Side-chain replacements in a minibinder against a DUF4115 domain-containing protein

The target is a DUF4115 domain-containing protein from the Bacillus cereus group, and the binder is a 66-residue minibinder with three helices.

Target sequence, possibly one domain of the protein: VKKAENSPLDTKKEEAKAEEPKKEEPKKEEPKKEEQPAQPTGQQEVKVVGTTGKVSTLEIHNNKTLELEIIAKGTSYVDVKDDAGNEILNTTVQDGQTEKRDVSTAKEVRLNIGNATNVEVKLNGQVVAFPLDPEKELHQRLVIKNQGIEQPAQ

Starting design: QSAWERARELLERELLEMRRREGGKYDLGVYYYEYRQRLKARGLDVSEYADDEEEEDEFYEFFEAA

The two are predicted to dock like this:
């Protein structure tokens, strides 16, 4: 089961030891220091604006940046897009998997969660409860509006 | 039917069988994701043929009716 040459498709879910060759220029997308200070959460506010069907609209206020974190406690489909329709994350997450995305420039982030009992959502380190009871509505969609520091009158 | 429609029908049947073998353990979106990945691997991008939300809804309806 080791057809790892170039373009294996279905069986490529197993990891190869790709980090052995040379690590002088490894993927630097992972800084070892995770001491980047999170946005202070004491002033940040997450509000539920409303719910229609399985879609809930939320707002986050008083944040300088926005980091979305998806933490899986079991298997779930996850799709995340911004207000322009750009694909930020589209995958099936598994127990123990965490996905982080910096979405500070998005005006709105749209989450499509296949099983809300298996996923925890954080914004800048703050846990966001699903507005609908996950045990009753496994499939939920969240529209999160990024309001930022100075909210316009509208 | 078009080649896209035939590929779709075959994949839907394969994924339905996979779901039956797995005992309905995972949410339907898991199979929708796999469906999209397998279409892409065949060079068939759903976004060129259907609106994403419409295709997801039709996929879910197919699996619930089966």
């Amino acid at each position: 089961v080791k057809k790892a040459e170039n373009s294996p498709l279905d069986t490529k879910k197993e990891e190869a030891k790709a980090e052995e060759p040379k690590k002088e220029e490894p993927k630097k997308e992972e800084p070892k220091k995770e001491e980047q200070p999170a946005q202070p959460t004491g002033q940040q506010e997450v509000k539920v604006v409303g719910t229609t069907g399985k879609v809930s609209t939320l707002e986050i206020h008083n944040n300088k940046t926005l980091e979305l974190e998806i933490i899986a406690k079991g298997t779930s489909y996850v799709d995340v897009k911004d207000d322009a329709g750009n694909e930020i994350l589209n995958t099936t997450v598994q127990d123990g998997q965490t996905e982080k995305r910096d979405v500070s420039t998005a005006k709105e982030v749209r989450l499509n969660i296949g099983n809300a009992t298996n996923v925890e959502v954080k914004l800048n380190g703050q846990v966001v409860a699903f507005p609908l009871d996950p045990e009753k509505e496994l499939h939920q969609r969240l529209v999160i509006k990024n309001q930022g520091i100075e909210q316009p009158a509208q | 039917q078009s080649a896209w429609e035939r590929a779709r029908e075959l994949l839907e049947r394969e994924l339905l069988e996979m779901r039956r073998r797995e005992g309905g353990k995972y949410d339907l979106g898991v199979y929708y994701y796999e469906y999209r990945q397998r279409l892409k691997a065949r060079g068939l991008d759903v976004s060129e043929y259907a609106d994403d939300e419409e295709e997801e809804d039709e996929f879910y309806e197919f699996f619930e009716a089966a």

The starting design sits against the target's strands and nearby loops. In a binder loop, Tyr26 rests on target Thr75, while Asp27 hydrogen-bonds to the backbone of target Tyr77. From helix 2, Val30 meets target Thr92, and Tyr32 and Tyr33 lie against target Tyr77. From helix 3, Asp52 pairs with target Lys81, Glu53 and Glu56 pair with target Arg141, and Tyr60 leans on target His139.

Every structure and every verdict on binding here is computed, not measured. Each variant is made from the template, meaning the best design so far, and compared with it. Replacements are always in the binder.

1. The first variant combines D27M, Y33Q and E56Y. Besides its hydrogen bond, Asp27 touches target Gly114 and Asn115. Tyr33 covers target Tyr77, Asn90 and Thr91, and Glu56 bonds to target Asn112 and Arg141. The predicted effect on binding is strongly unfavorable. No reliable bound arrangement emerges, and with three parts of the interface altered together, no single replacement can be blamed.

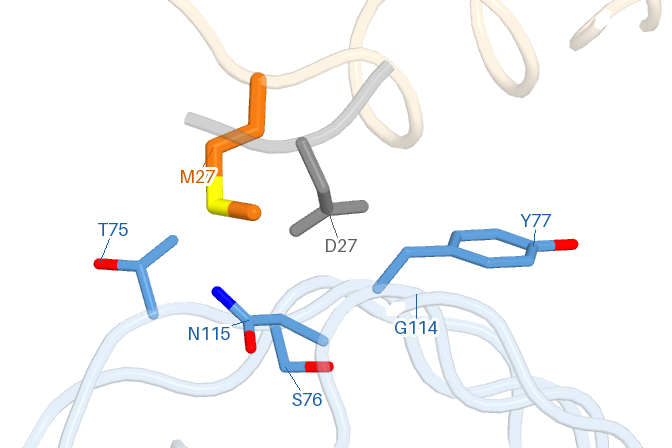
D27M near target Tyr77, Gly114 and Asn115, with the old side chain gray, the new one orange and target residues blue. Here and below, any dashes link polar atoms that lie close in one sampled model; the text follows the consensus of the predictions, so the two can differ.

2. D27S alone changes the aspartate that bonds to the backbone of target Tyr77. As modelled, this is a large loss for binding, and the binder has no well-defined placement. Serine can form hydrogen bonds but is shorter and uncharged, so the site probably depends on the reach or charge of the carboxylate.

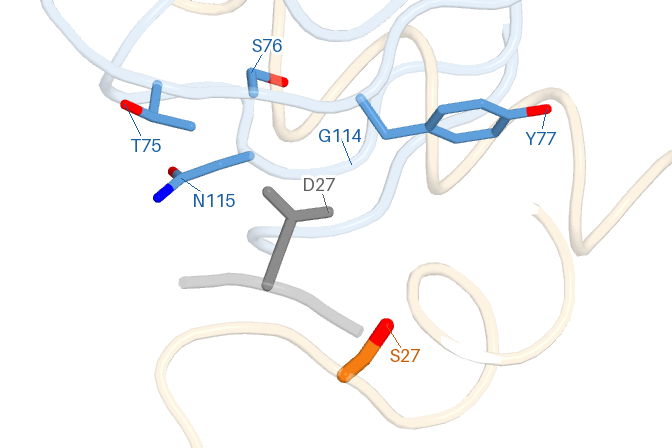
D27S, overlaid on the template's pose, beside target Tyr77, Gly114 and Asn115.

3. D27S now comes with E56D, altering both the backbone contact at target Tyr77 and the glutamate that links target Asn112 and Arg141. The computed effect is highly unfavorable for binding, and the pose is uncertain. Since D27S does great harm alone, this says little about shortening the acid at position 56.

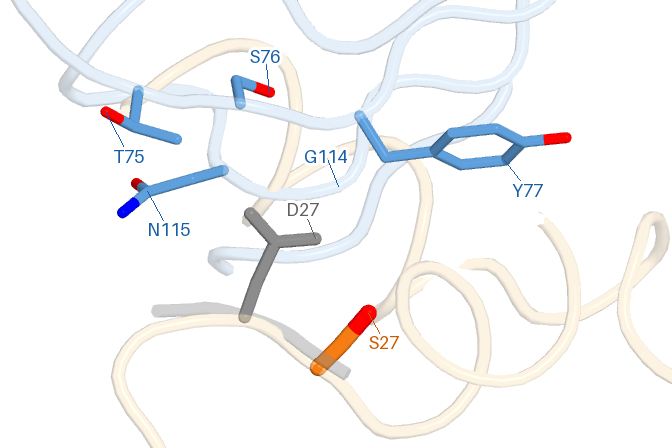
D27S in this variant, laid onto the template's pose near target Ser76, Tyr77 and Asn115.

4. L10E and E58A replace residues in helices 1 and 3 that make no lasting contact with the target. The pair is predicted to render the binder more potent at binding. Neither new side chain engages the target, so contacts do not explain the gain. Both replacements enter the template.

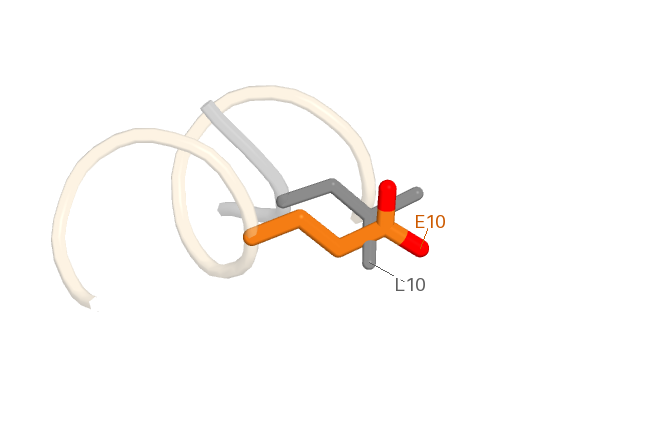
L10E, with no target residue close enough to draw.

5. This variant carries D27E, R36S and E53I. Asp27 holds the backbone of target Tyr77, Arg36 grazes target Tyr77 and Asn90, and Glu53 forms a salt bridge with target Arg141. With these replacements, the binder is expected to bind far worse than the template. It cannot be placed with confidence. The longer acid may fit the loop site poorly, and isoleucine cannot form a salt bridge, but these effects are not separated.

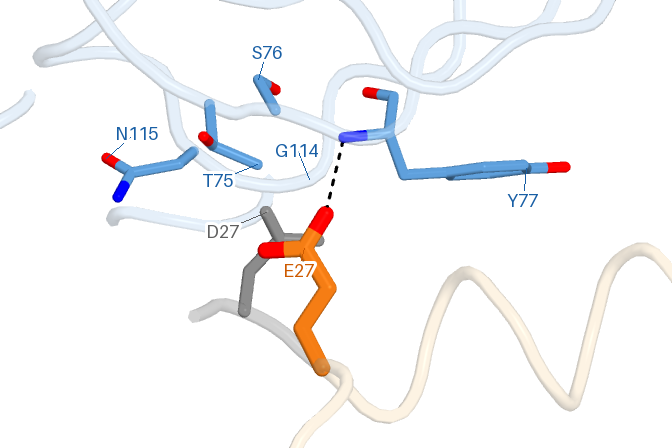
D27E beside target Tyr77, Gly114 and Asn115.

6. E56N and D57S replace two acids that both pair with target Arg141 in the current template; Glu56 also hydrogen-bonds to target Asn112. Together they greatly weaken predicted binding, leaving no dependable model of the complex. Both new side chains are polar but neutral, which suggests that polarity without negative charge is not enough beside this arginine.

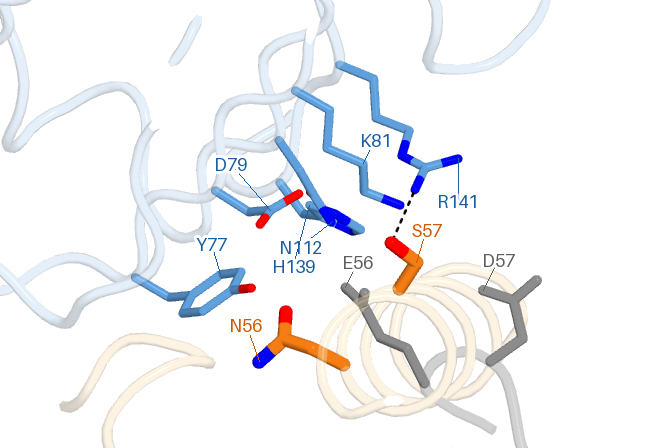
E56N and D57S with target Lys81, Asn112, His139 and Arg141.

7. S47A removes the hydroxyl from a loop serine that has no stable contact with the target. Its predicted effect on binding is favorable. Ala47 makes no such contact either, so any benefit is presumably indirect, perhaps through the shape of the loop. S47A joins the template.

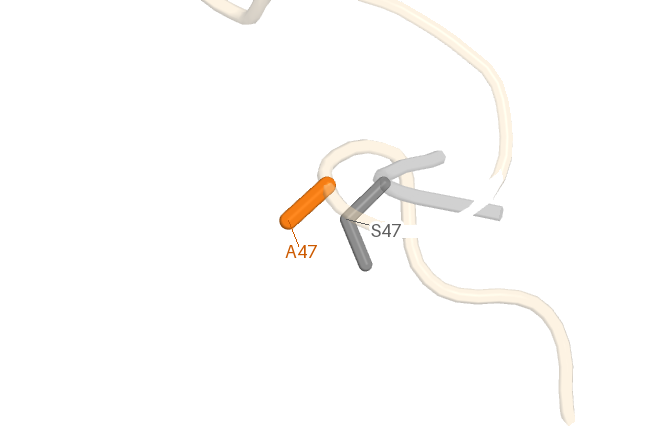
S47A, with no target residue within drawing range.

8. E34D, F63L and A65S change one position in helix 2 and two in helix 3, none in steady contact with the target. I read the prediction as a gain for binding. The new residues also stay out of the interface, leaving the cause, and each one's share, unknown. All three are carried forward.

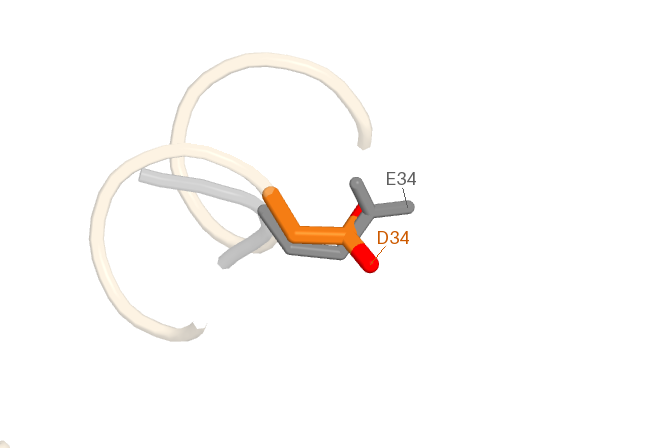
E34D, with no target residue near enough to show.

9. D27E, Y32F and E56Y come together. Asp27 and Tyr32 both contact target Tyr77, and Glu56 bonds to target Asn112 and Arg141. The modelled effect is very unfavorable for binding, and no trustworthy pose is found. Tyrosine at position 56 cannot keep the salt bridge, and glutamate at 27 may overreach. Whether Tyr32 needs its hydroxyl remains open.

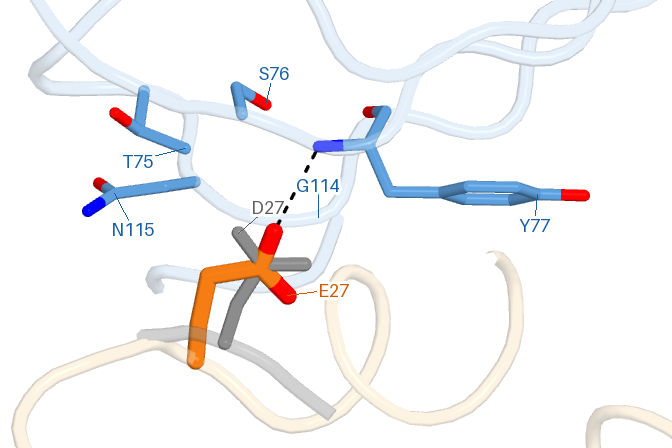
D27E among target Thr75, Tyr77, Gly114 and Asn115.

10. This variant combines D27S, Y33V and D52Y. Asp27 and Tyr33 meet target Tyr77, while Asp52 pairs with target Lys81 but lies near the like charges of target Asp79 and Glu87. The replacements render the binder far less potent in predicted binding. Its placement is unresolved. D27S could account for this alone, hiding any relief of repulsion at position 52.

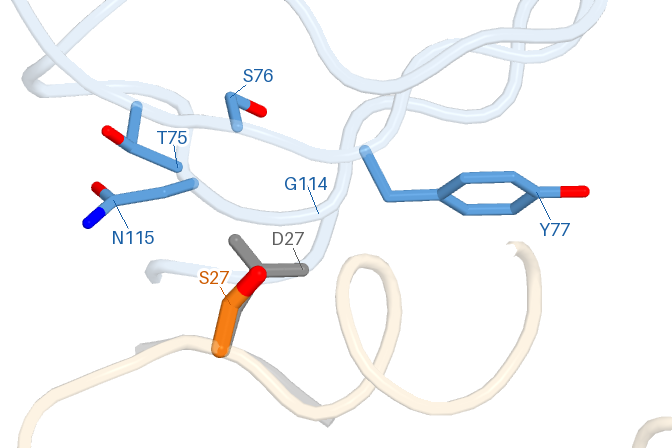
D27S, superimposed on the template's pose, with target Tyr77, Gly114 and Asn115.

11. G29L and Y33L put two leucines in helix 2. Gly29 only brushes target Tyr77, whereas Tyr33 spreads across target Tyr77, Asn90 and Thr91. Carrying both, the binder is predicted to bind much worse than the template. There is no clear pose to inspect. Leucine may crowd the space that glycine leaves open, or be a poor substitute for a flat aromatic ring.

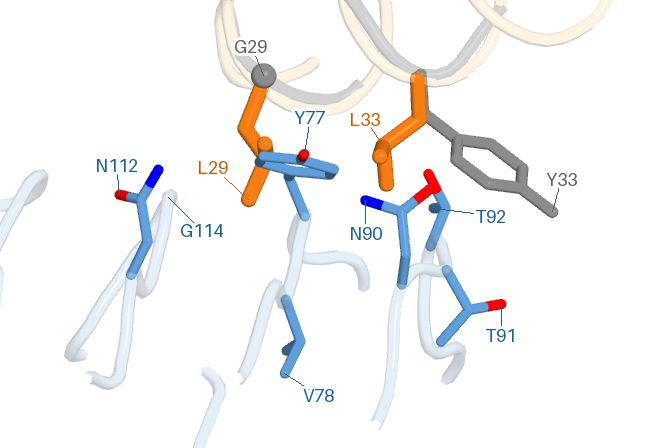
Y33L and G29L, laid onto the template's pose, facing target Tyr77, Asn90, Thr91 and Thr92.

12. Y33Q and D57R change that same tyrosine and an aspartate paired with target Arg141. They sharply weaken computed binding. Gln33 still lies against target Tyr77 and Asn90 and adds a hydrogen bond to the latter, but the contact with target Thr91 is gone, and Arg57 finds no steady partner on the target. The binder shifts, and its Val30 leaves target Thr92. One new hydrogen bond apparently cannot offset lost packing and a reversed charge near the target's arginine.

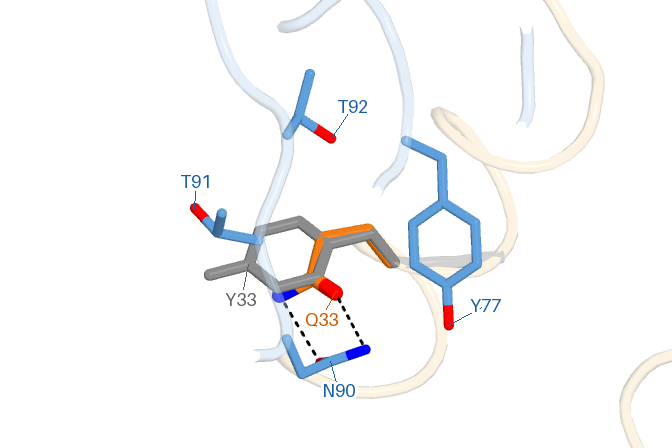
Y33Q, with the old binder laid onto the new pose, beside target Tyr77, Asn90, Thr91 and Thr92.

13. G29F alone replaces the glycine that lightly touches target Tyr77. The predicted effect on binding is severely unfavorable, with no convincing bound structure. Together with the G29L variant, this suggests that helix 2 approaches the target too closely here to accommodate a large side chain.

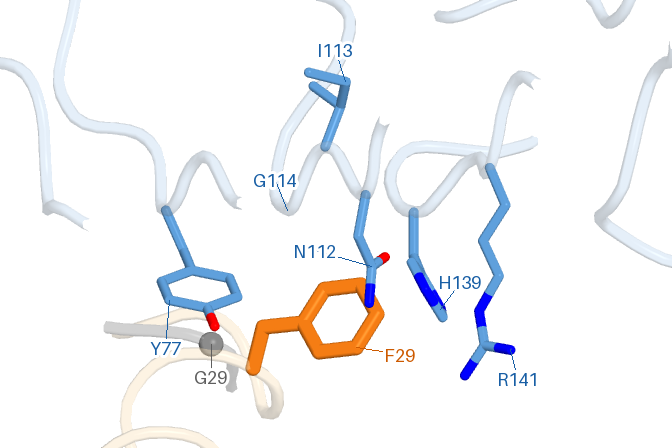
G29F near target Tyr77, Asn112, Gly114 and His139.

14. R36K, E53I and E56A are combined. In the current template, Arg36 forms a salt bridge with target Glu87 and a hydrogen bond with target Asn90. Glu53 only skims target Arg141, while Glu56 bonds to both it and target Asn112. The prediction amounts to a heavy loss for binding, and the new contacts cannot be assigned. Removing two acids near the target's arginine is a plausible cause, though lysine may also fail to reproduce the bonds of Arg36.

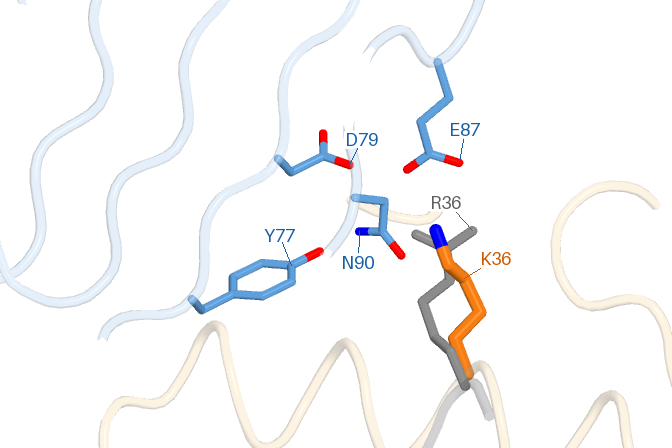
R36K, overlaid on the template's pose, with target Tyr77, Asp79, Glu87 and Asn90.

15. V30E replaces the valine resting on target Thr92. The expected effect is strongly unfavorable for binding, and no settled pose results. A compact nonpolar side chain probably suits this contact, whereas glutamate would pay to shed the water around its charge.

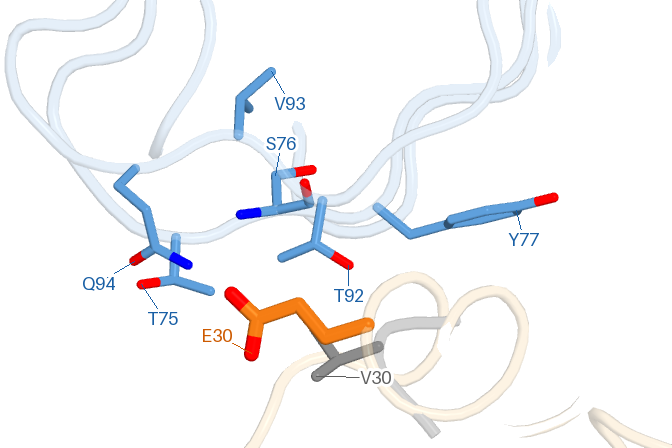
V30E, laid onto the template's pose, near target Tyr77, Thr92 and Gln94.

16. E17R and M18L change neighbors in helix 1, neither of which keeps a contact with the target. The pair strengthens predicted binding. Arg17 and Leu18 likewise make no steady target contact, so an effect on the binder's own fold or charge is only a guess. Both are kept.

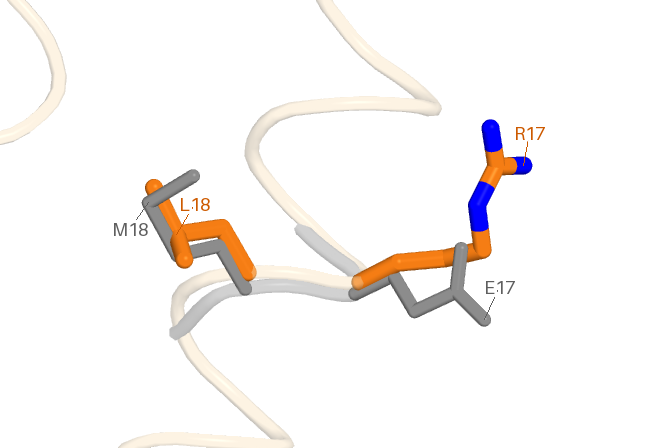
E17R and M18L, with no target residue close enough to appear.

The best design is variant 16, which carries L10E, E17R, M18L, E34D, S47A, E58A, F63L and A65S. It is predicted to bind far better than the starting design, and its interface is modelled with confidence.

Final design: QSAWERAREELERELLRLRRREGGKYDLGVYYYDYRQRLKARGLDVAEYADDEEEEDAFYEFLESA

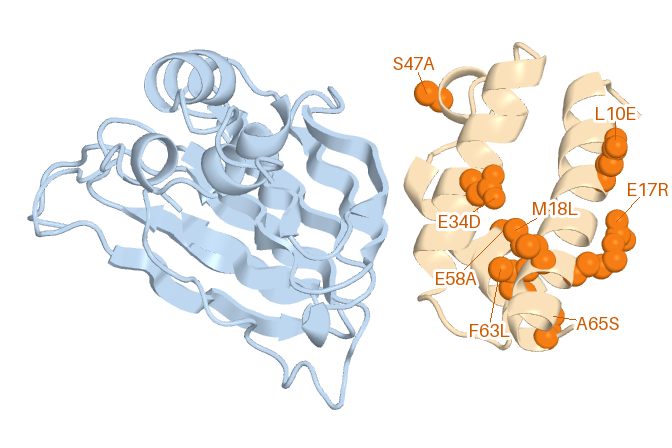
The final complex, with the target pale blue, the binder pale orange and side chains that differ from the start as orange spheres.

Against this target, the predictions favor keeping the original interface. Around target Tyr77, that means binder Asp27 for the backbone hydrogen bond, glycine at position 29 and a compact nonpolar residue such as valine at 30, each supported by a single replacement. Aromatic binder residues Tyr26, Tyr32, Tyr33 and Tyr60 supply packing, although Tyr32 and Tyr33 are changed only in combinations and the other two are untested.

The predictions also favor complementary charges, on evidence from combined replacements: binder Glu53, Glu56 and Asp57 around target Arg141, binder Asp52 at target Lys81, and binder Arg36 at target Glu87. They disfavor serine at binder position 27, bulk at 29, an acid at 30 and stripping negative charge from the cluster facing target Arg141. Every predicted gain comes from positions without steady target contact, which makes those the most promising places to vary.